# Mutating a minibinder against a Bacillales DNA methyltransferase

The target is methylated-DNA--protein-cysteine methyltransferase from Bacillales, or possibly one domain of it.

Target sequence: MIVAWSKVQELYVAMTEQGVCSIMLPNQSFETLQTWVAKQVPGAVLVEDAQAVEEATRQLEEYFRGERRVFTLPLDMRGTEFQQAVWRTVAQIPAGETRSYSEIANQIGRPRAVRAVGAANGANPIPILIPCHRVIGSSGNLTGYRGGLPMKRELLDLEA

Starting binder sequence: SHMDPEQKRLYKLMTPEDKARFDELQKQKLYYVNDSGLSLEKAAEKIEAVLDKQEVLFKKAGQ

Computed backbone of the complex, before any changes:
């Protein structure tokens, strides 16, 4: 199996034949992508291929220019049943909107699992496309983001 | 999400025994979040239970 990757601005974007499987944020290294692929796509060869990633590149560039709010890229979500339930729910949050961790927990039918939802949201392998930055504390606090709170704020501001 | 600054401060105040317990709980949490084959319901339950145990250690450290 091949995992195609390309650098898109400050991001590493990786794809399988099924779709985008991972995005590394600017504070993450290429070695982090290598480690993730080795675990989640065992036996895969990681190959730089800008052509295979070209549509993802185009849509992400449009998004960062403020010209796109909706992605049409296929996703290859790799995770536990709990993680995927959280990520599918998060994927439905429109640009310009936010949800609380509590709202996500309610929506997946586990209203008491708020902190567990936070853990799954933080483990999101495909940030931006699965918009984990749109999940915030019930008081409006940002609480955390793998790319750092400044980036979480920048993404929310871009989408406002 | 990751430990906030207050949680990091409290972790540093833990005894070596409590740090070791916290670290073992952290491994359990990561297993249930990232690697377990549990159903959605059971995984949610296990993750929350681990987090409750970590909260006890934070409260102890803050006394």
């Amino acid at each position: 199996m091949i995992v195609a990757w390309s650098k898109v601005q400050e991001l590493y974007v990786a794809m399988t034949e099924q779709g985008v499987c991972s995005i590394m944020l600017p504070n993450q290294s290429f070695e982090t992508l290598q480690t993730w692929v080795a675990k989640q796509v065992p036996g895969a060869v990681l190959v730089e291929d800008a052509q295979a990633v070209e549509e993802a590149t185009r849509q992400l560039e449009e998004y960062f220019r403020g010209e796109r709010r909706v992605f049409t890229l296929p996703l290859d979500m790799r995770g536990t049943e709990f993680q995927q339930a959280v990520w599918r729910t998060v994927a439905q949050i429109p640009a310009g909107e936010t949800r609380s961790y509590s709202e996500i927990a309610n929506q997946i039918g586990r209203p008491r699992a708020v902190r567990a939802v936070g853990a799954a949201n933080g483990a999101n392998p495909i940030p931006i496309l699965i918009p984990c930055h749109r999940v915030i504390g019930s008081s409006g606090n940002l609480t955390g983001y793998r790319g750092g709170l400044p980036m979480k704020r920048e993404l929310l501001d871009l989408e406002a | 999400s990751h430990m906030d600054p207050e949680q990091k401060r409290l972790y540093k105040l833990m005894t070596p025994e409590d740090k070791a317990r916290f670290d073992e709980l952290q491994k359990q949490k990561l297993y249930y979040v990232n690697d377990s084959g549990l159903s959605l319901e059971k995984a949610a339950e296990k993750i929350e239970a681990v987090l409750d145990k970590q909260e006890v250690l934070f409260k102890k450290a803050g006394q």

Every structure and binding effect here is a computed estimate, plausible but never measured.

## 1. Gln7 to Tyr and Glu41 to Lys

The first candidate changes binder Gln7 to Tyr, in helix 1, and Glu41 to Lys, in helix 3, and is predicted to bind more tightly. Gln7 has no stable target contact, whereas Tyr7 lies against target Arg115, a favorable pairing of aromatic ring and arginine. Glu41 packs and forms a salt bridge with target Arg110, which Lys41 only grazes.

The binder also shifts. Its Val33 gains packing on target Phe82 and Ala116 but loses a backbone hydrogen bond to Gln83. Binder Leu40 leaves target Arg110, binder Ala43 leaves target Phe82, and binder Lys29 approaches the similarly charged target Arg115. Neither mutation can take sole credit, and both enter the baseline, the design that subsequent candidates build on.

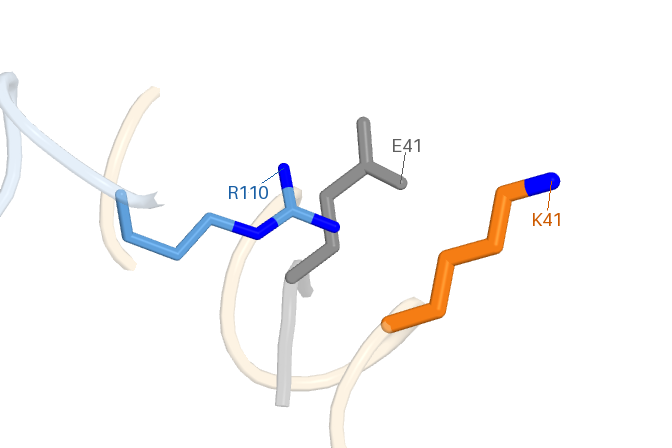
Glu41 to Lys beside target Arg110, with the old side chain gray, the new one orange and the target blue. These views use one predicted model apiece and draw its polar contacts as dashes; some don't hold up in repeat predictions, and the text doesn't count them.

## 2. Leu40 to Phe

Changing binder Leu40 to Phe, in helix 3, is predicted to improve binding. Leucine makes a backbone hydrogen bond to target Glu81 and packs against Glu81, Phe82 and Ala85. Phenylalanine keeps all this and also reaches target Ile108 and Arg110, while binder Ala44 gains contact with target Phe82. The larger ring probably covers this largely nonpolar patch more fully. Phe40 joins the baseline.

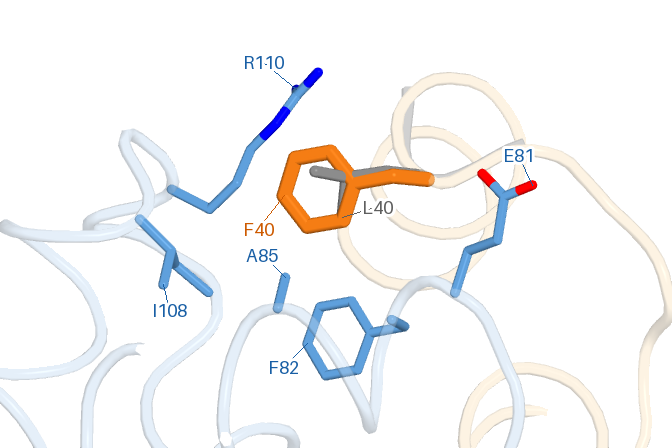
Leu40 to Phe among target Glu81, Phe82, Ala85, Ile108 and Arg110.

## 3. Leu38 to Asn and Asp52 to Trp

Binder Leu38 to Asn, in a loop, and Asp52 to Trp, in helix 3, are together predicted to be very harmful. In the baseline, Leu38 only brushes target Glu81, but Asp52 forms a salt bridge with target Arg112. The candidate has no reliable pose. Trading that acid for a bulky neutral ring is the likelier cause, though the mutations are not separated. Both are dropped.

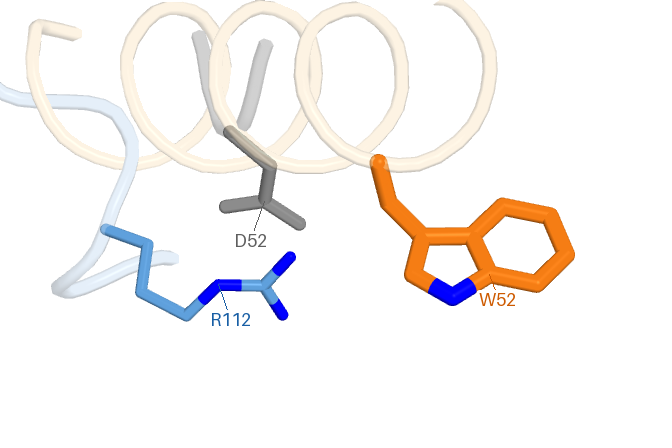
Asp52 to Trp near target Arg112, with the candidate overlaid on the baseline pose.

## 4. Asp52 to His

On its own, binder Asp52 to His is predicted to impair binding severely. The salt bridge to target Arg112 disappears, and histidine finds no lasting contact in its place. This suggests that the negative charge matters here, since a mostly neutral ring cannot supply it. Asp52 stays.

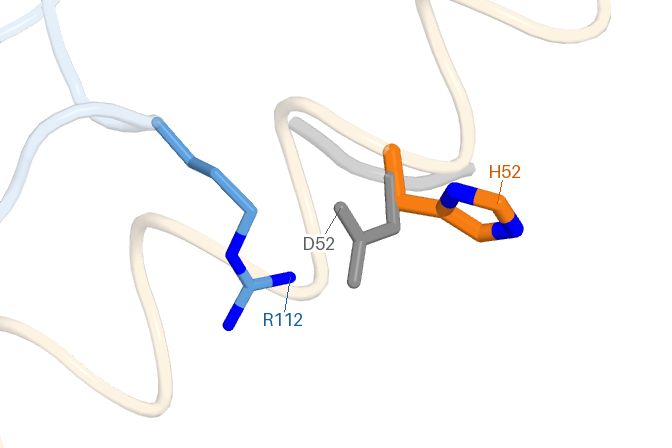
Asp52 to His beside target Arg112.

## 5. Leu51 to Arg and Asp52 to Glu

With binder Leu51 to Arg and Asp52 to Glu, both in helix 3, the candidate is predicted to bind far more weakly. Leu51 normally rests on target Ala113 and Arg115, next to the bridge from Asp52 to target Arg112, but no dependable pose emerges now. Glutamate preserves the charge, so repulsion between Arg51 and the target's arginines is a reasonable suspect. The longer acid may also fit poorly. The baseline stands.

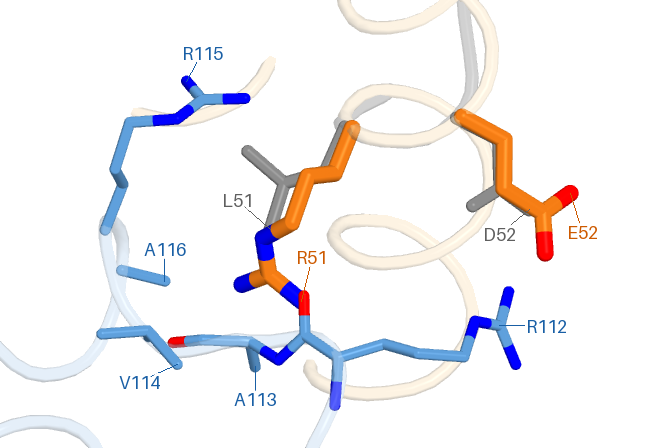
Leu51 to Arg and Asp52 to Glu, overlaid on the baseline pose near target Arg112 through Ala116.

## 6. His2 to Asn

Binder His2 to Asn, in the N-terminal loop, is predicted to be harmless but no help. Histidine lies against target Gly144, while asparagine packs on and hydrogen bonds to target Thr143. One small contact apparently substitutes for another, and His2 is retained.

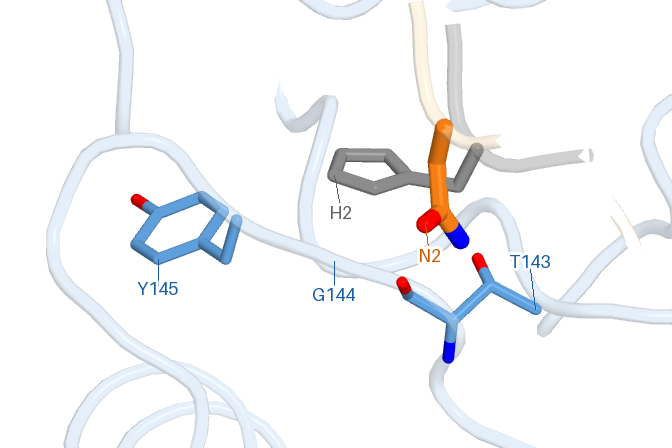
His2 to Asn beside target Thr143, Gly144 and Tyr145.

## 7. Ser1 to Thr and Lys29 to Asn

Pairing binder Ser1 to Thr, at the N-terminus, with Lys29 to Asn, in helix 2, is predicted to leave binding about the same. Ser1 skims target Gly118 and Ala119, and Thr1 holds no contact. Asn29 removes the positive charge near target Arg115 but hardly reaches target Ala116. Relieving the repulsion seems insufficient, unless Thr1 masks a benefit. Neither mutation is kept.

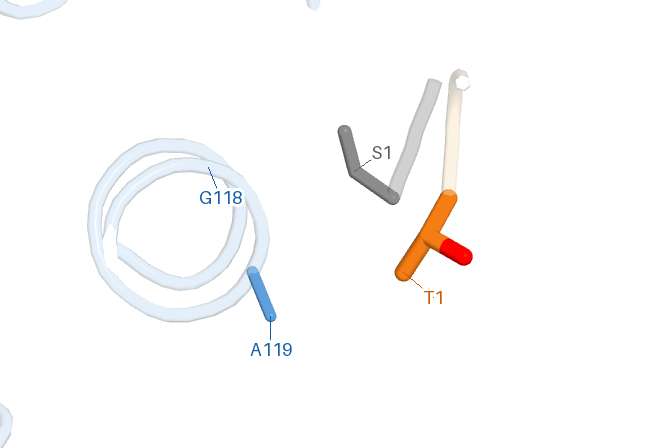
Ser1 to Thr near target Gly118 and Ala119.

## 8. Glu45 to Leu and Leu51 to Phe

Binder Glu45 to Leu and Leu51 to Phe, both in helix 3, are predicted to weaken binding sharply. Position 45 only grazes target Arg110 with either side chain. Phe51 gives up leucine's packing on target Ala113 and Arg115 for a glancing contact with Arg112. The binder shifts, separating its Ala44 from target Phe82 and breaking the hydrogen bond from its Gln54 to target Arg115. The ring may fit poorly where leucine sits, although losing the Glu45 charge could contribute. The candidate is discarded.

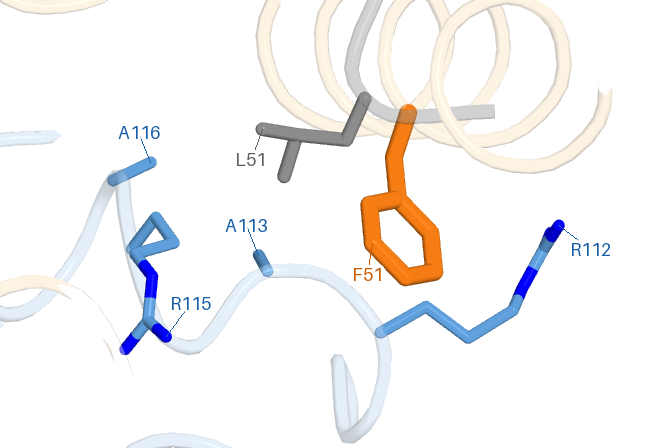
Leu51 to Phe among target Arg112, Ala113, Arg115 and Ala116.

## 9. Asp52 to Pro and Gln54 to Asp

A large loss of binding is predicted for binder Asp52 to Pro with Gln54 to Asp. These helix 3 positions normally supply a salt bridge to target Arg112 and a hydrogen bond to target Arg115, respectively, and the candidate cannot be placed with confidence. Proline removes the acid and tends to disrupt helices, which could explain the result whatever Asp54 does. The baseline is unchanged.

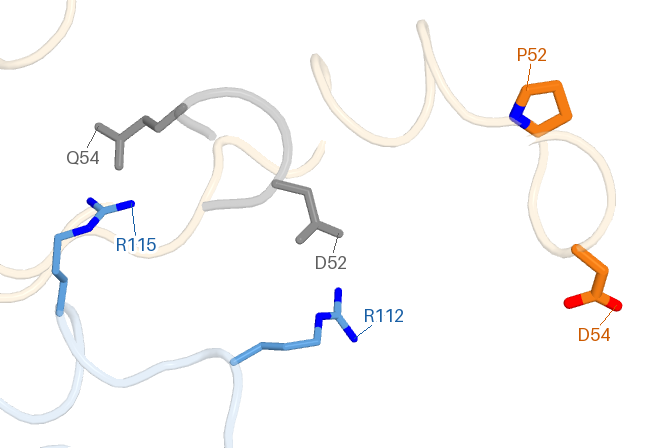
Asp52 to Pro and Gln54 to Asp near target Arg112 and Arg115, overlaid on the baseline pose.

## 10. His2 to Ser and Ser39 to Lys

Two binder loop mutations, His2 to Ser and Ser39 to Lys, are jointly predicted to be highly harmful. In the baseline, His2 packs on target Gly144 and Ser39 lightly touches target Glu81. The candidate yields no trustworthy pose, a failure these modest contacts do not explain. Since position 2 tolerates asparagine, suspicion leans toward the new lysine. Neither is carried forward.

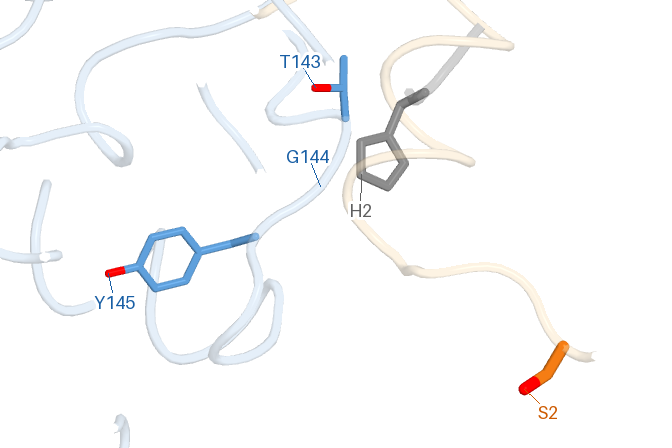
His2 to Ser, overlaid on the baseline pose near target Thr143, Gly144 and Tyr145.

## 11. Ala44 to Tyr

Binder Ala44 to Tyr, in helix 3, is predicted to impair binding greatly. Alanine's methyl group tucks against target Phe82 and Arg110, and with tyrosine there is no convincing pose. There is probably too little room for a ring where the helix approaches the target so closely. Ala44 remains.

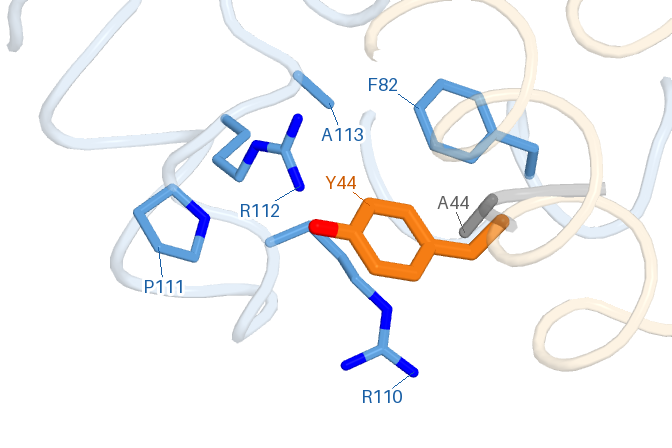
Ala44 to Tyr near target Phe82 and Arg110 through Ala113.

## 12. Glu48 to Gln

The candidate carrying binder Glu48 to Gln, in helix 3, is predicted to bind much more weakly. Glutamate forms salt bridges with target Arg110 and Arg112. Glutamine still packs on Arg112 but makes neither bridge, and packing is also lost between binder Ala44 and target Phe82 and between binder Ile47 and target Ala116. Because the side chains are nearly the same shape, the charge appears to be what seats this helix. Glu48 is kept.

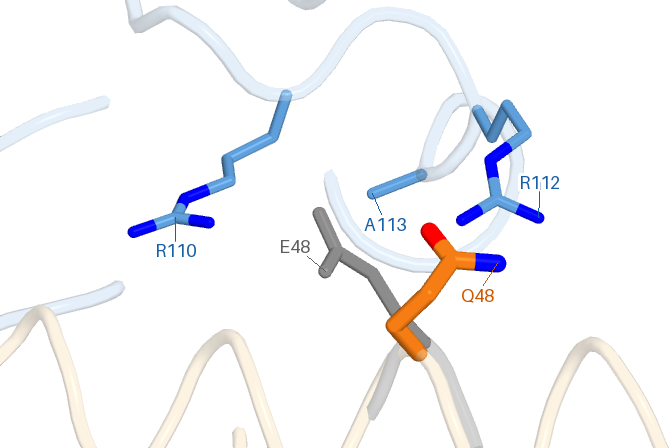
Glu48 to Gln beside target Arg110, Arg112 and Ala113.

## 13. Leu51 to Gln and Gln54 to Met

Combining binder Leu51 to Gln with Gln54 to Met is predicted to be very harmful. Gln51 merely brushes target Arg112 and Arg115, losing leucine's packing on Ala113 and Arg115, and Met54 loses the hydrogen bond to Arg115. That arginine gains a salt bridge from binder Asp4 and a hydrogen bond from binder Tyr7, and is no longer close to binder Lys29. These gains apparently cannot replace the helix 3 contacts, though the blame cannot be divided between the mutations. Both are rejected.

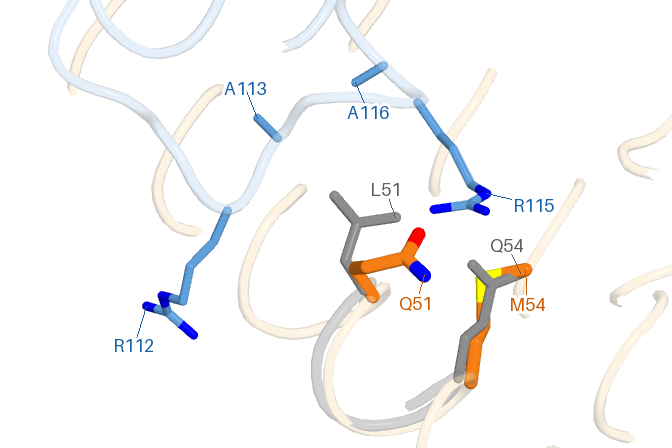
Leu51 to Gln and Gln54 to Met near target Arg112, Ala113, Arg115 and Ala116.

## 14. His2 to Tyr

Little change in binding is predicted for binder His2 to Tyr. The larger ring packs on target Thr143 instead of Gly144, again seemingly an even exchange at the end of the chain. The baseline keeps histidine.

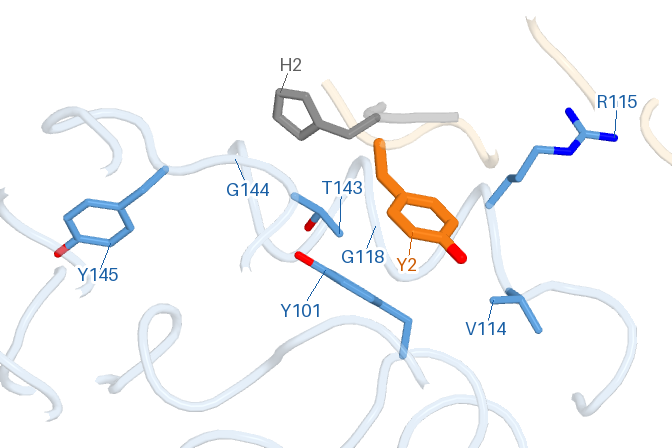
His2 to Tyr amid target residues including Tyr101, Arg115, Thr143 and Gly144.

## 15. His2 to Asn and Lys41 to Glu

Binder His2 to Asn together with Lys41 to Glu, a return to the starting residue, is predicted to impair binding severely. Asn2 leaves target Gly144 and only skims Thr143, Tyr145 and Leu149. Glu41 packs on target Arg110, which lysine just grazes, but forms no salt bridge.

The binder moves, recovering some starting contacts: its Val33 backbone bonds to target Gln83, its Ala43 meets target Phe82, and its Glu48 meets target Ala113. Binder Tyr7 and Lys29 leave target Arg115, and binder Val33 leaves target Phe82. Since Asn2 alone is neutral, Glu41 is the likely cause, perhaps by favoring a poorer pose. An acid near an arginine need not help, and Lys41 stays.

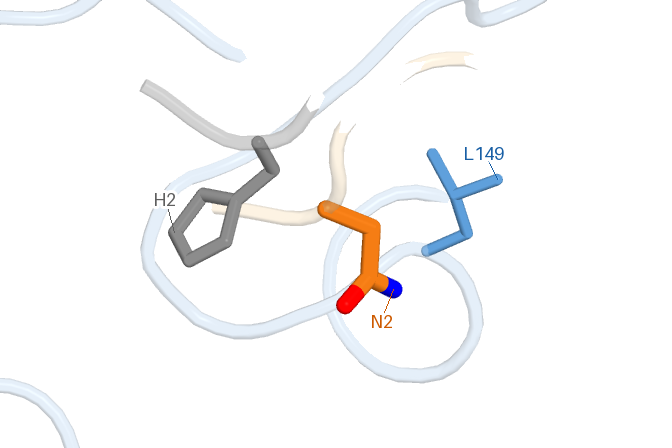
His2 to Asn near target Leu149, with the baseline binder overlaid on the new pose.

## 16. His2 to Asp

Binder His2 to Asp is predicted to be neither helpful nor harmful. Aspartate gives up the packing on target Gly144 and barely reaches target Arg115, with no salt bridge. The position seems to contribute little even with a charge complementary to the target's, so the baseline stands.

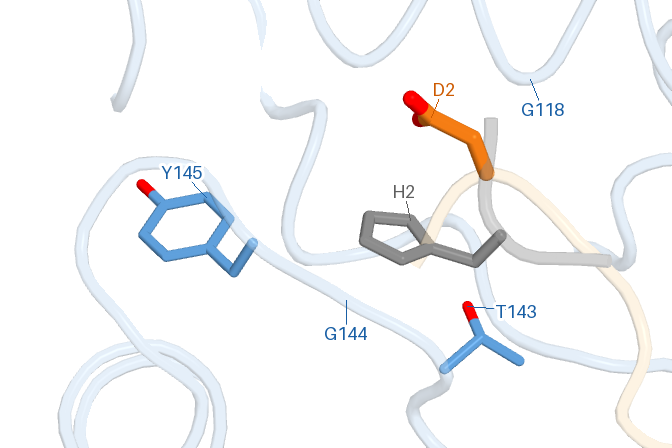
His2 to Asp near target Gly118, Thr143, Gly144 and Tyr145.

## 17. Lys29 to Met

With binder Lys29 to Met, in helix 2, the candidate is predicted to bind more tightly. Lysine holds a positive charge near target Arg115, whereas methionine is neutral and packs on target Ala116. Binder His2 also gains contact with target Tyr101. Asn29, tested alongside Thr1, removes the same charge without a gain, so the added nonpolar packing probably matters. Met29 enters the baseline.

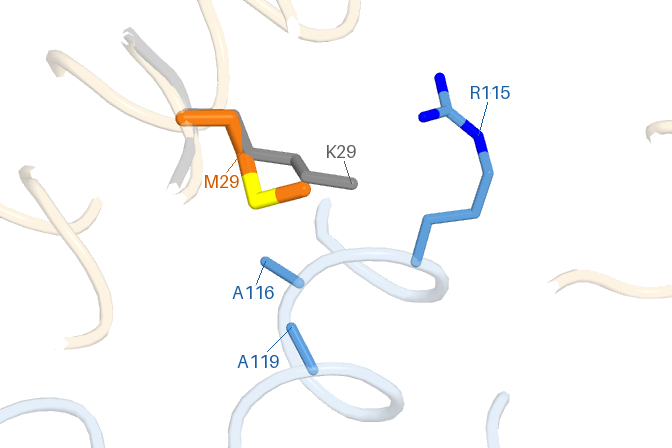
Lys29 to Met beside target Arg115, Ala116 and Ala119.

## 18. Phe22 to Gly and Leu30 to Phe

Binder Phe22 to Gly and Leu30 to Phe, both in helix 2, are predicted to impair binding. Phe30 packs on target Ala119, which leucine only brushes. However, Gly22 loses phenylalanine's faint contact with target Arg115, and binder Tyr7 also comes off that arginine. Glycine may loosen the helix and the packing that positions Tyr7, but the effect of Phe30 alone is unknown. Neither is adopted.

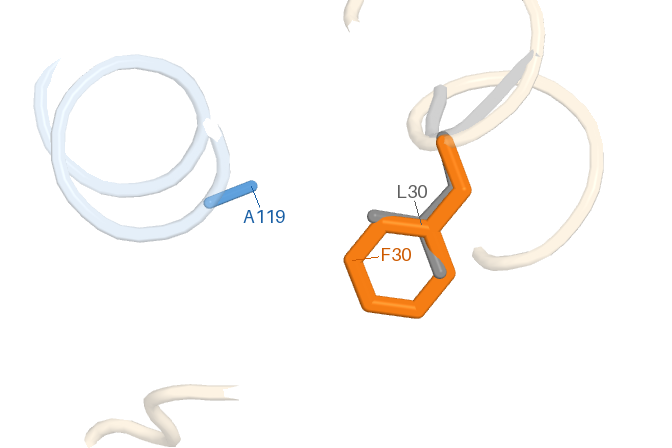
Leu30 to Phe beside target Ala119.

## 19. Ser1 to Met and Phe58 to Glu

Far weaker binding is predicted for binder Ser1 to Met, at the N-terminus, with Phe58 to Glu, in helix 3. In the baseline, Ser1 has no stable contact and Phe58 just touches target Arg115, so interface contacts do not explain why the candidate lacks a reliable pose. Phe58 may support the binder's own fold. The baseline is retained.

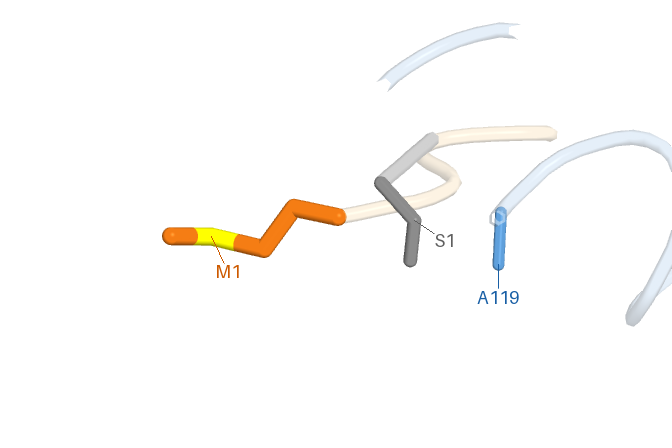
Ser1 to Met near target Ala119, with the candidate overlaid on the baseline pose.

## What this target wants from a binder

The best design carries Gln7 to Tyr, Lys29 to Met, Leu40 to Phe and Glu41 to Lys. It is predicted to bind far more tightly than the starting binder, through a confidently modelled interface.

Final binder sequence: SHMDPEYKRLYKLMTPEDKARFDELQKQMLYYVNDSGLSFKKAAEKIEAVLDKQEVLFKKAGQ

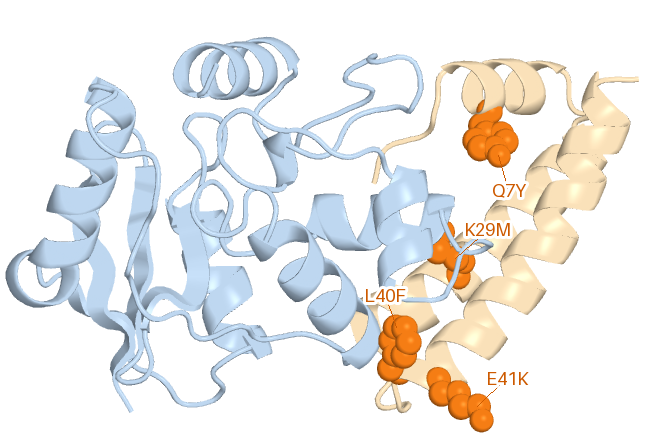
The final complex, with the target pale blue, the binder pale orange and the mutated side chains as orange spheres.

The predictions favor nonpolar cover for the target's helical surface around Phe82 and Ala116. Binder Phe40 supplies a broad ring, Met29, Val33 and Ile47 add aliphatic packing, and position 44 appears to need something small like alanine. At the edge of this patch, binder Val33 and Phe40 make backbone hydrogen bonds to target Thr80 and Glu81. Binder Asn34 bonds to target Gln83 and binder Asp35 pairs with target Lys39, though neither is tested by mutation.

Around the target's arginines, the predictions favor specific partners. Binder Glu48 and Asp52 provide acids for the loop bearing target Arg110 and Arg112, while target Arg115 is met by binder Tyr7, Leu51 and the hydrogen-bonding Gln54. Binder position 41 appears to do better with lysine than glutamate, and position 2 accepts varied side chains.

The predictions argue against neutralizing binder positions 48 or 52 and against bulk at 44. Less certainly, because these mutations come in pairs, they also discourage replacing Leu51, putting glycine or proline in the helices, and removing Phe22 or Phe58 merely because they make little contact with the target.